Designing a minibinder against a Sporothrix EthD domain-containing protein

A tryptophan on a helix is the most distinctive feature of this site. It stands at one edge of a mostly greasy patch, with a histidine one helical turn further on and a scatter of acidic residues toward the other side. The target is an EthD domain-containing protein from the fungus Sporothrix, and the sequence shown may be one domain of it. The binder is a minibinder of 70 residues. Everything said here about structure and binding comes from computer prediction, not from measurement, and whether any of these designs really binds is unknown.

Target sequence: MPLPLQGPAPSGAGKYVKITMFIKKLPDVSQEYFSAYWANNHVAPALRSKTFREKVRRYNQQHITAENRKQAATFGLPVLDYDGVAEFWVDSLDDWISVATDPDLAAAADGDDKNFMVQPVHVMVSFDHLVLGGDEWKPHDEVDSRL

Starting design: MKKLLKELEEAMKKGDLDEVEEVLEEMKDNGYDRMTEVLDDLEDELGIEVEDLSEDVKKIIARVFPSNIV

Here is the predicted structure of the unmutated complex.
């Protein structure tokens, strides 16, 4: 017999759809190059894209260094072997599909992954359920300074 | 590869969007990996430029070869 539940399962209704992508750097570039290119060069077409700016509510990059992997290794658990995790929040899956299949963005950004990362990208779709802590993200009000 | 590009051109001329998608999927199976490879070959081999493509065709190409923004 399973233990009694203390509440219902969380629902994704009314929440952002979250797209998460796991990436690995090119073997021939340094960790520093990968992180700098991803953070500063790769993002530029997306930040200039009207479709991306209108549909993506939050875009975050987790950068995973060799030191971070060493730190994780002390936990006694299997450690994932990725160099980065991208996270995107959108109002709906259709909005994400419209971003991913936007011809202007695709033309501007296609092939850029060859400059810093390997294929394939691993992906998941989810919703967040906040259990503890607050949202400390500031509103993204500086898009024009990056265009 | 030129054969598939000619099939794509013919499907586009007919306005058969289902055939356009089928040819693009076959191009993907035969070594095309990215939208820009398709667009570059259309220009280089057939003289067809991006601005000559209909919006429906561009959307299908982008659907078969989605951008890989990370």
């Amino acid at each position: 017999m399973p233990l009694p539940l203390q509440g219902p399962a969380p629902s994704g209704a009314g929440k952002y759809v979250k797209i998460t992508m796991f990436i690995k750097k090119l073997p021939d570039v340094s960790q520093e190059y990968f992180s700098a290119y991803w953070a500063n060069n790769h993002v530029a077409p997306a930040l200039r894209s009207k479709t991306f700016r209108e549909k993506v509510r939050r875009y975050n990059q987790q950068h995973i260094t060799a030191e971070n992997r060493k730190q994780a290794a002390t936990f006694g658990l299997p450690v994932l072997d990725y160099d980065g995790v991208a996270e995107f929040w959108v109002d709906s899956l259709d909005d994400w599909i419209s971003v991913a299949t936007d011809p202007d963005l695709a033309a501007a950004a296609d092939g850029d992954d060859k400059n810093f990362m390997v294929q394939p990208v691993h992906v998941m779709v989810s919703f967040d359920h906040l259990v503890l802590g607050g949202d400390e993200w500031k509103p993204h009000d500086e898009v024009d300074s990056r265009l | 590869m030129k054969k598939l590009l000619k099939e794509l051109e013919e499907a586009m001329k007919k306005g058969d969007l289902d055939e356009v998608e089928e040819v693009l999927e076959e191009m993907k199976d035969n070594g095309y990996d990215r939208m820009t490879e398709v667009l570059d070959d259309l220009e280089d081999e057939l003289g067809i430029e991006v601005e000559d493509l209909s919006e429906d065709v561009k959307k299908i190409i982008a659907r078969v070869f989605p951008s890989n923004i990370v």

The tryptophan is the target's Trp38 and the histidine is His42. In the starting model, the binder's last residue, Val70, hydrogen-bonded through its backbone to Trp38, His42 and Tyr59, while its side chain sat among Ile23, His42, Phe116 and Met117. Next to it, the binder's Ile69 rested on Ala46, Phe88, Leu105 and Ala109. Across the site, the binder's Arg34 paired with Asp113, and its Met35 and Thr36 lay near Ala106 and Asp110. Each design below changed one or two binder residues in the current lead, the best design up to that point.

1. The first design combined p.Arg34Glu, in a loop, with p.Glu37Phe, on helix 3. Arg34 had formed a salt bridge with the target's Asp113 and touched Asp110, Gly111 and Lys114; Glu37 had no steady contact. From what the model says, the pair likely has no real effect on binding, so the starting design stayed the current lead. Glu34 now paired with Lys114, Phe37 still touched nothing steadily, and the whole pose shifted. One salt bridge replacing another may explain the even result.

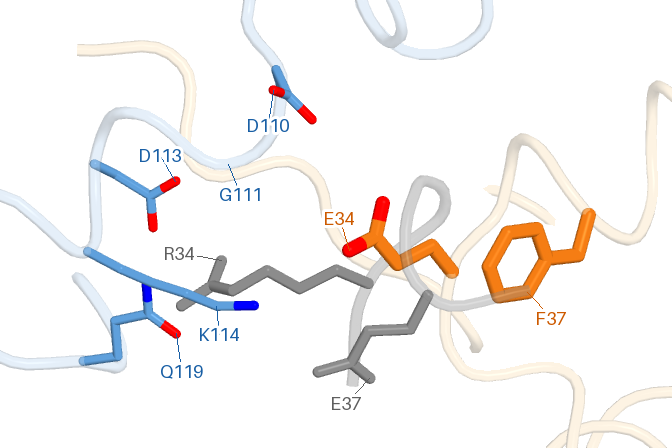
The p.Arg34Glu and p.Glu37Phe changes, old side chains in gray and new ones in orange, near the target's Asp110, Asp113 and Lys114 in blue. Dashes in these pictures mark polar contacts in a single prediction; some don't hold up in repeat predictions, and the text doesn't count them.

2. The next design made p.Glu55Met, on helix 4. Glu55 had no steady contact, though the target's acidic Asp94 lay in this region. Here's my read on p.Glu55Met: probably a large gain in affinity, and it became the current lead. Met55 settled against Asp94 and Ile97. A likely reason is that a nonpolar side chain suits Ile97, while a negative charge near Asp94 was no help.

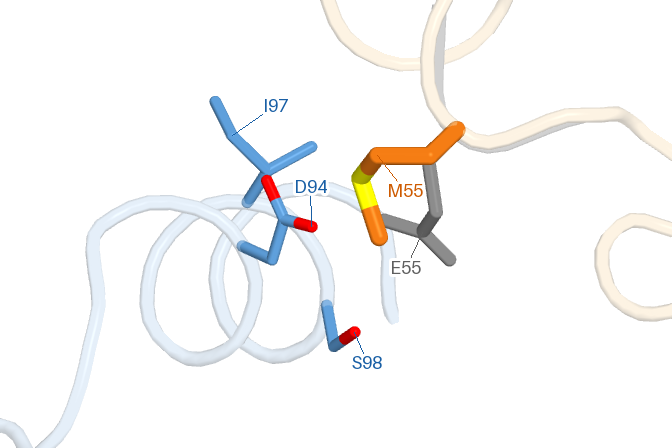
The p.Glu55Met change near the target's Asp94, Ile97 and Ser98, with the old binder laid onto the new pose.

3. With Met55 in place, p.Lys58Arg was applied further along helix 4, where Lys58 only grazed the target's Ile97 and Thr101. With this change, predicted binding should persist about unchanged, so the lead stayed put. Arg58 gained a hydrogen bond to Thr101 and fuller contact with it, while the binder's Val50 let go of the same threonine. Both side chains carry a positive charge, and the extra polar contact was probably worth little.

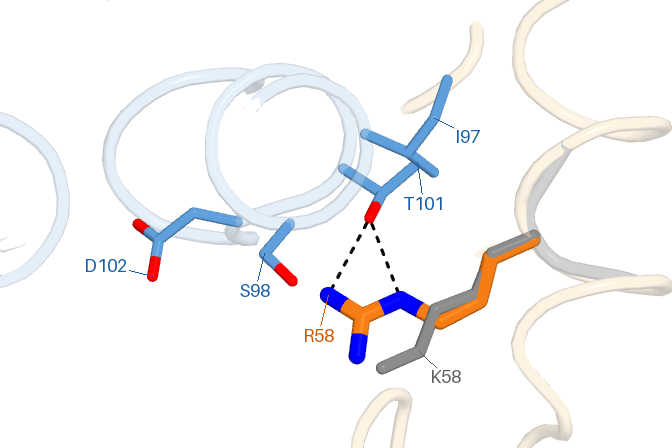
The p.Lys58Arg change near the target's Ile97, Thr101 and Asp102.

4. Position 55 came up again with p.Met55Tyr, replacing the methionine that touched Asp94 and Ile97. Predicted affinity following p.Met55Tyr turns out much lower, and Met55 was kept. Tyr55 still reached both residues and added Leu93, so its own contacts don't explain the drop. Elsewhere, the binder's Lys59 lost its salt bridge with Asp94 and Thr36 its hydrogen bond to Asp110. The larger, rigid ring may have fitted poorly and disturbed its neighbors.

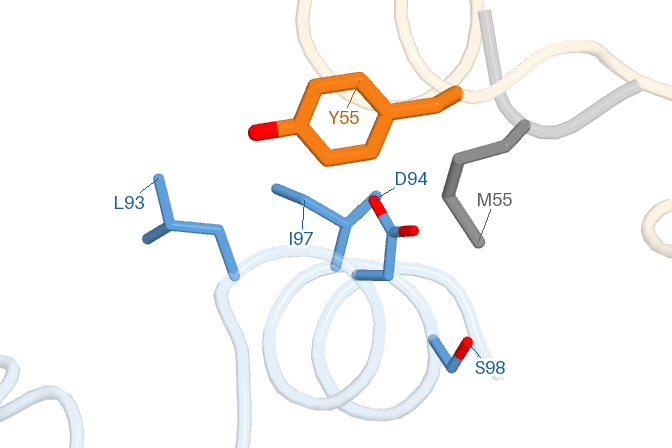
The p.Met55Tyr change near the target's Leu93, Asp94 and Ile97.

5. The fifth design turned to the loop near the binder's end with p.Asn68Phe. Asn68 had rested on the target's Ala109 and hydrogen-bonded to Gln119. p.Asn68Phe vs. the current lead: predicted to be about equivalent, so the lead was unchanged. Phe68 lay against Asp113 and Gln119, and Val70 lost its touch on Met117. An aromatic ring beside two polar residues probably had little to gain.

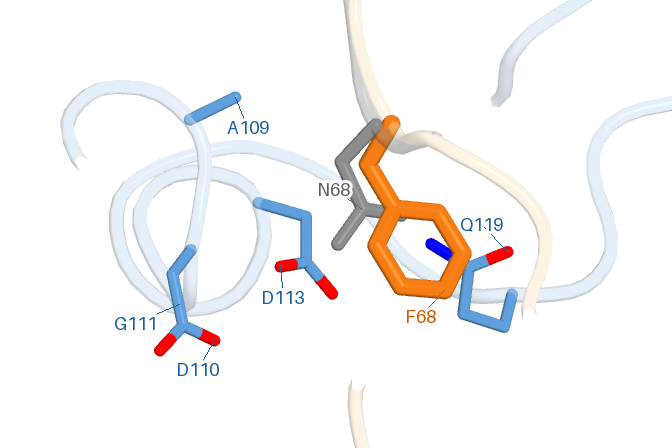
The p.Asn68Phe change near the target's Ala109, Asp113 and Gln119.

6. On helix 3, p.Met35Leu replaced a methionine that touched the target's Ala100 and Thr101. From what the model says, p.Met35Leu likely makes no real difference to binding, and Met35 stayed in the lead. Leu35 moved its contact to Ala106, the binder's Leu39 picked up Pro103, and Asn68 lost Ala109. Swapping one nonpolar side chain for another of similar size may simply have rearranged the contacts.

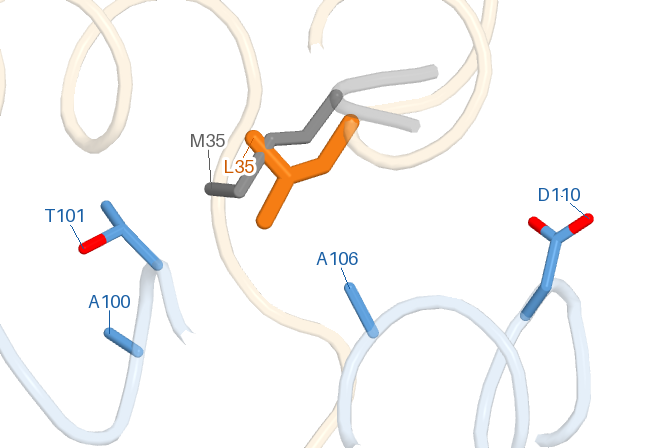
The p.Met35Leu change near the target's Ala100, Thr101 and Ala106.

7. The binder's last residue was next, with p.Val70Ile. In the current lead, the Val70 side chain touched the target's Ile23, His42, Phe116, Met117 and Val121, while its backbone bonded to Trp38, His42 and Tyr59. Here's my read on p.Val70Ile: probably a loss in affinity, so valine stayed. The backbone hydrogen bonds survived and Ile70 touched Trp38, but side-chain contact with His42, Phe116 and Met117 was gone. The pocket may have little room for a larger side chain.

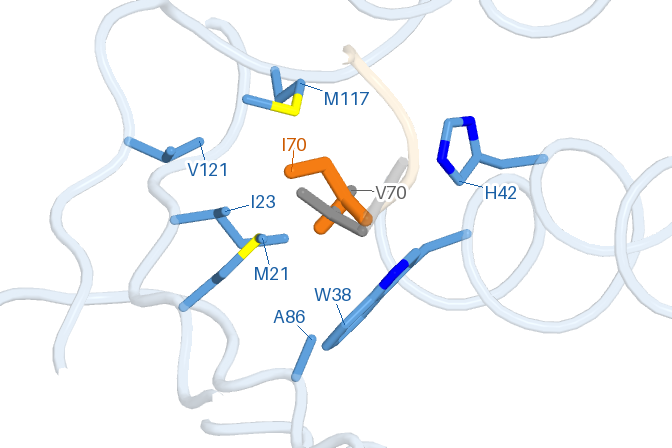
The p.Val70Ile change near the target's Trp38, His42, Met117 and Val121.

8. Next came p.Val50His, in a loop where Val50 touched the target's Thr101 and Pro103. When p.Val50His is applied, predicted binding should hold about level, and the lead did not change. His50 kept both contacts and added hydrogen bonds to Thr101, including one to its backbone. Those bonds may have been offset by the cost of putting a polar ring where a nonpolar side chain had been.

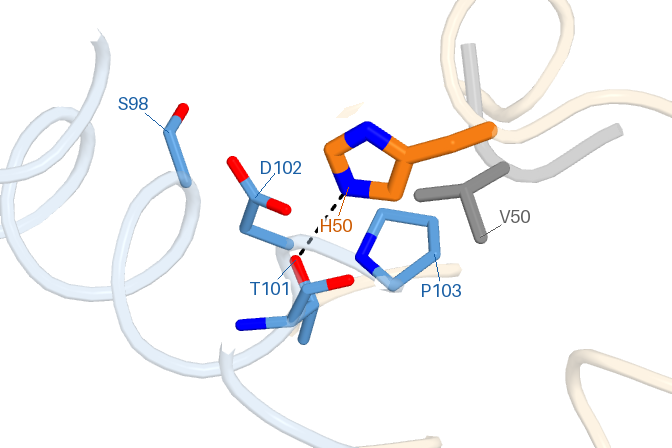
The p.Val50His change near the target's Thr101 and Pro103.

9. The ninth design made p.Ala62Leu on helix 4, where the small alanine made only slight contact with the target's Ile97 and Thr101. Predicted affinity following p.Ala62Leu turns out about unchanged, so Ala62 remained. Leu62 lay against Ala100 instead. One modest contact with another small residue was probably too little to matter.

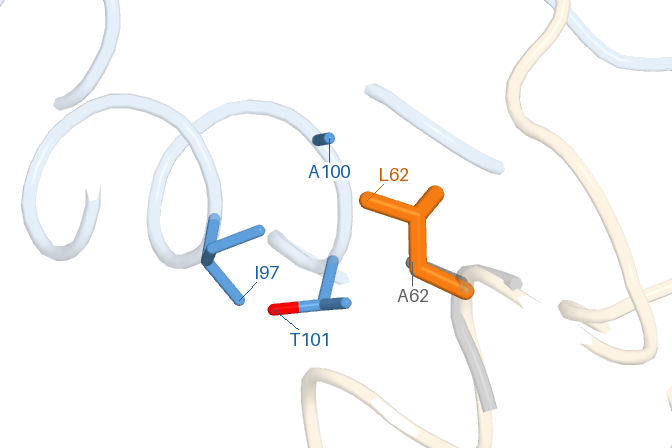
The p.Ala62Leu change near the target's Ile97, Ala100 and Thr101.

10. Two loop changes were then combined, p.Arg34Glu and p.Val50Leu. In the current lead, Arg34 formed a salt bridge with the target's Asp113 and touched Asp110; Val50 touched Thr101 and Pro103. The pair vs. the current lead: predicted to be far weaker, and neither change was kept. Leu50 held the same contacts as valine, but Glu34 now sat beside Asp110, with like charges facing each other. That repulsion is a plausible cause, though the pair was never separated. In the first design, Glu34 had found Lys114 instead.

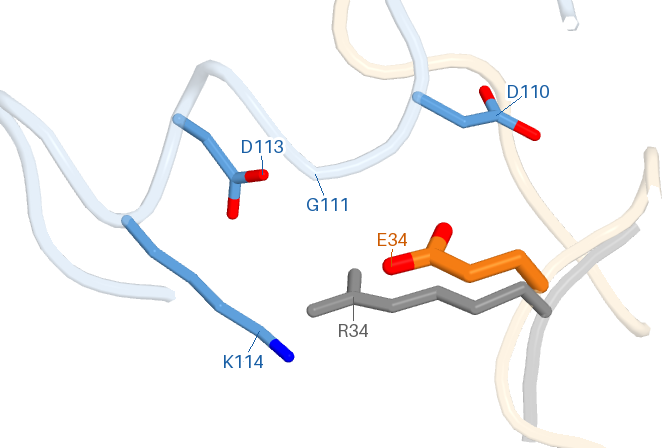
The p.Arg34Glu change near the target's Asp110, Asp113 and Lys114.

11. The next change was p.Asp41Ala, on helix 3, at a residue with no steady contact with the target. From what the model says, p.Asp41Ala likely enhances binding, and it joined Met55 in the current lead. Ala41 touched nothing steadily either, so the contacts do not explain the gain. One possibility is that removing a negative charge helps a binder facing so many acidic residues.

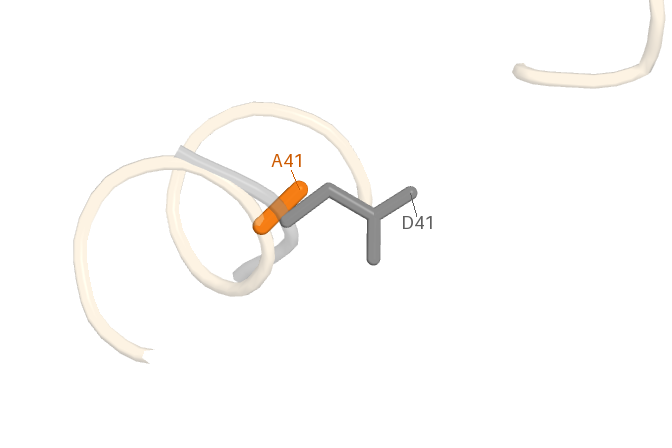
The p.Asp41Ala change, with no target residue close enough to be drawn.

12. The end of the chain was revisited with p.Val70Leu. Val70 still touched the target's Ile23, His42, Phe116, Met117 and Val121, with its backbone bonded to Trp38, His42 and Tyr59. Here's my read on p.Val70Leu: probably a loss in affinity, so valine stayed again. Leu70 kept the backbone bonds and reached Met21, but its side chain lost His42 and Phe116, just as isoleucine had. Size is again the likely problem.

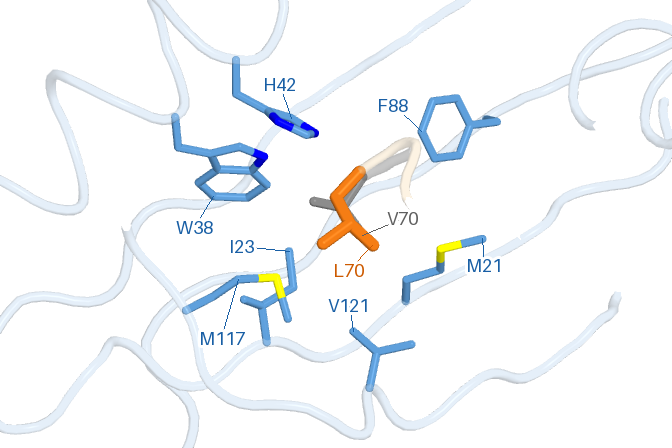
The p.Val70Leu change near the target's Met21, Ile23, His42 and Met117.

13. The loop position next to the tail was altered by p.Asn68Gln. Asn68 now rested on the target's Ala109 and Asp113 and hydrogen-bonded to Asp113 and Gln119. When p.Asn68Gln is applied, predicted binding should stay about the same, and asparagine was kept. Gln68 still touched Ala109 but hydrogen-bonded to the backbone of Gly111 instead. Both side chains are polar amides, so one set of polar contacts probably stood in for the other.

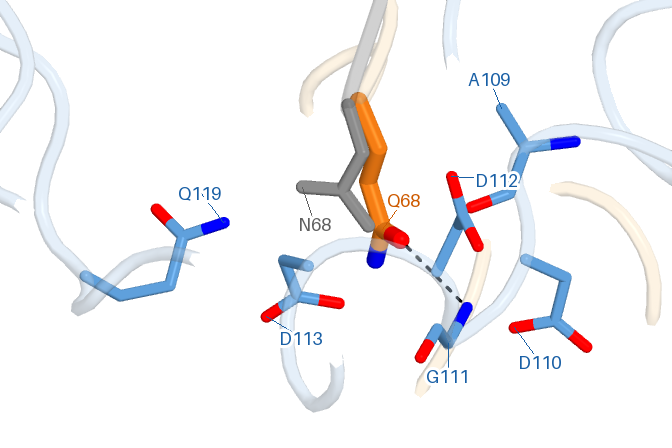
The p.Asn68Gln change near the target's Ala109, Gly111, Asp113 and Gln119.

14. This design paired p.Arg34Tyr with p.Ser67Lys, both in loops. Arg34 now formed its salt bridge with the target's Asp110, and Ser67 touched Ala100. Predicted affinity following the two changes turns out much lower, so both original residues stayed. Tyr34 still touched Asp110 but without a charge, while Lys67 took over the salt bridge and lay against Ala106. Ile69 lost Val99 and Leu105, so a disturbed tail may have cost more than the relocated charge returned. Which change was responsible remains open.

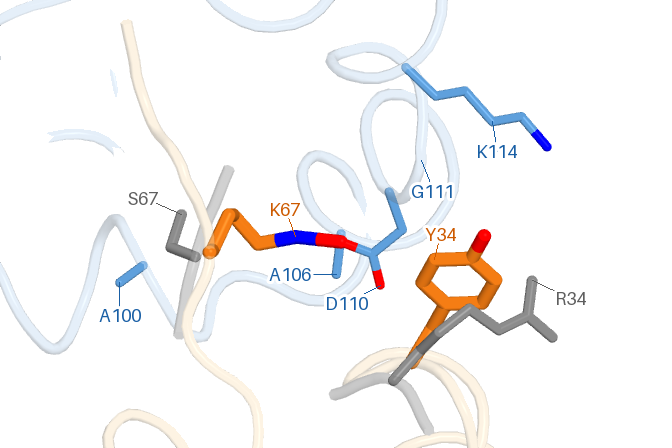
The p.Arg34Tyr and p.Ser67Lys changes near the target's Ala100, Ala106 and Asp110.

15. Next, p.Lys59Arg on helix 4 was combined with p.Asn68Val. Lys59 formed a salt bridge with the target's Asp94 and touched Ile97; Asn68 had its contacts with Ala109, Asp113 and Gln119. The pair vs. the current lead: predicted to be weaker, and neither was carried forward. Arg59 kept both of lysine's contacts, whereas Val68 touched only Met117. Phenylalanine and glutamine had each kept some contact with the polar residues here, and valine kept none. That may be the reason, but the pair was not split.

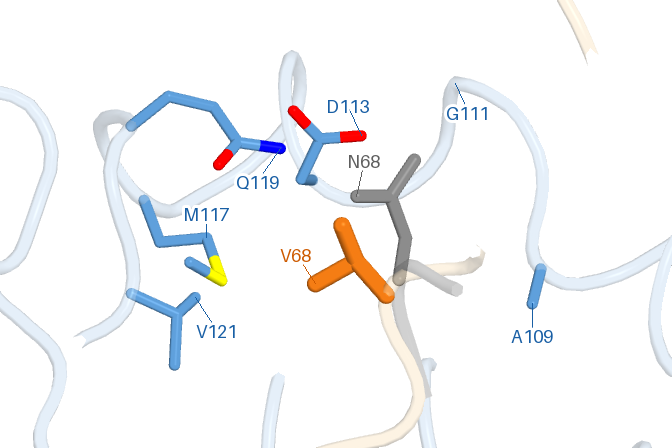
The p.Asn68Val change near the target's Ala109, Asp113, Met117 and Gln119.

16. The p.Lys58Arg change returned, this time on the lead carrying both Met55 and Ala41. Lys58 again only brushed the target's Ile97 and Thr101. From what the model says, p.Lys58Arg likely has no real effect on binding here either, so lysine stayed. Arg58 again gained a hydrogen bond to Thr101 and lay against it. As before, this polar contact at the edge probably counted for little.

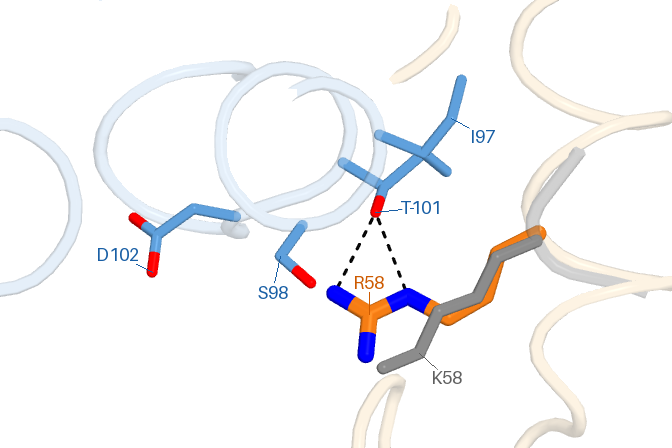
The p.Lys58Arg change in the later lead, near the target's Ile97 and Thr101.

17. Position 55 was tested once more, with p.Met55Lys replacing the methionine that lay against the target's Asp94 and Ile97. Here's my read on p.Met55Lys: probably a loss in affinity, and Met55 held its place. Lys55 formed a salt bridge with Asp94 but gave up Ile97. Since the binder's Lys59 already paired with Asp94, a second positive charge probably could not make up for the lost nonpolar contact.

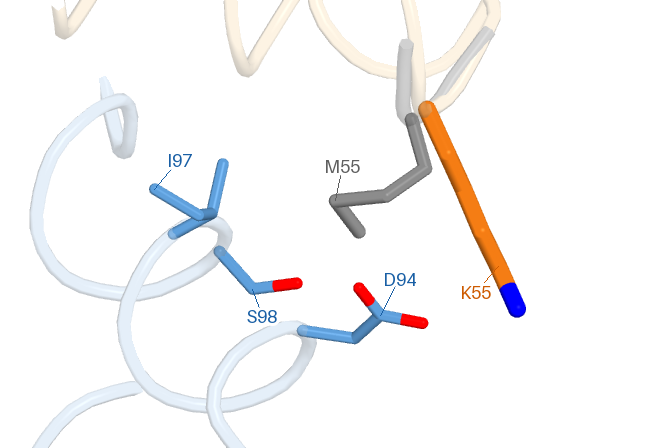
The p.Met55Lys change near the target's Asp94 and Ile97.

18. In the tail, p.Ile69Leu replaced an isoleucine that touched the target's Phe88, Trp96, Val99 and Leu105. When p.Ile69Leu is applied, predicted binding should persist about unchanged, and isoleucine was kept. Leu69 had only Phe52 as a steady contact, a shorter list that would not by itself suggest an even result. The two side chains are equally greasy and alike in size, which may be why the site accepted either.

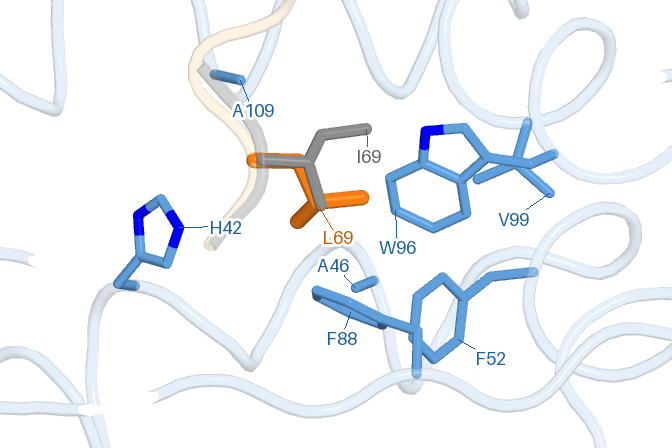
The p.Ile69Leu change near the target's Phe52, Phe88, Trp96 and Val99.

19. Another design brought back p.Met35Leu, now with p.Arg63Lys on helix 4. Met35 touched the target's Ala100 and Thr101; Arg63 had no steady contact. Predicted affinity following the two changes turns out higher, and both entered the lead. Leu35 lay against Ala106, Leu39 reached Thr101 and Pro103, and Ile61 reached Thr101, while Lys63 still touched nothing steadily. Better nonpolar contact along helix 3 may be the reason. But p.Met35Leu alone had made no real difference in an earlier lead, so the credit cannot be assigned.

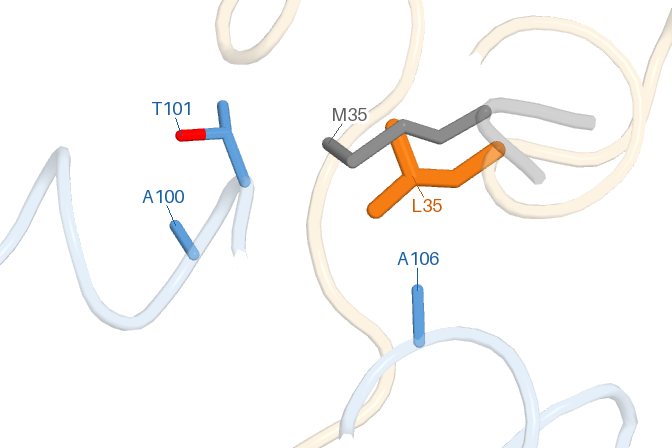
The p.Met35Leu change near the target's Ala100, Thr101 and Ala106.

That last design was the best overall, predicted to bind far better than the starting design. It carried p.Met35Leu, p.Asp41Ala, p.Glu55Met and p.Arg63Lys.

Final design: MKKLLKELEEAMKKGDLDEVEEVLEEMKDNGYDRLTEVLDALEDELGIEVEDLSMDVKKIIAKVFPSNIV

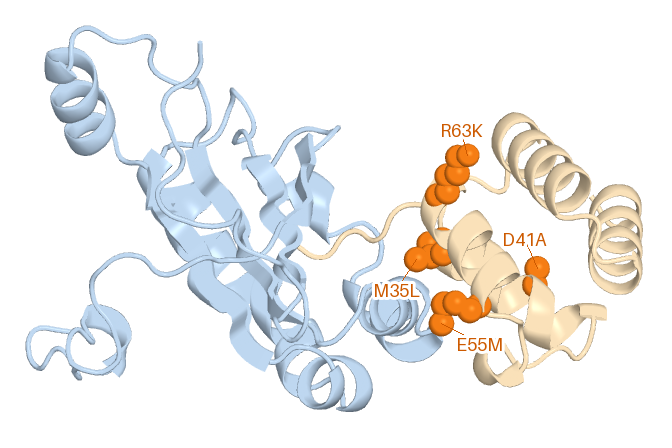
The whole final complex, target in pale blue and binder in pale orange, with the side chains that differ from the start shown as orange spheres.

What this target wants from a binder

The predictions favor a small, nonpolar end to the chain. Valine at position 70 suited the pocket formed by the target's Ile23, His42, Phe116 and Met117, and its backbone bonded to Trp38, His42 and Tyr59. Both larger replacements, isoleucine and leucine, were predicted to be worse even though those backbone bonds remained. Beside it, position 69 needs a greasy side chain for the surface around Phe88 and Leu105, and isoleucine and leucine looked interchangeable.

At position 55, the predictions favor methionine, which lies against Ile97 and Asp94. Glutamate, lysine and tyrosine all fared worse there, so a charge or a bulky ring is best avoided. Lysine at position 59 already supplies the positive partner for Asp94; arginine made the same contacts, but was tried only alongside another change.

Near Asp110 and Asp113, a positive residue at position 34 is the safer choice. Neither glutamate nor tyrosine improved on arginine, though each was tried only in combination. Along helix 3, nonpolar residues at positions 35 and 39 suit Ala106, Thr101 and Pro103, with leucine at 35 at least as good as methionine. Removing the negative charge at position 41 was also favored, for reasons the contacts do not show.

Positions 50, 58, 62 and 68 were more forgiving. Added hydrogen bonds to Thr101 from positions 50 and 58 brought no predicted gain, so a new polar contact at this edge is not a reliable route to a stronger design. At position 68, asparagine, glutamine and phenylalanine came out about even, while valine appeared only in a weaker pair. Overall, the predictions favor close nonpolar contact at the tail and around Ile97, positive charge opposite the aspartates, and no extra bulk at the chain's end.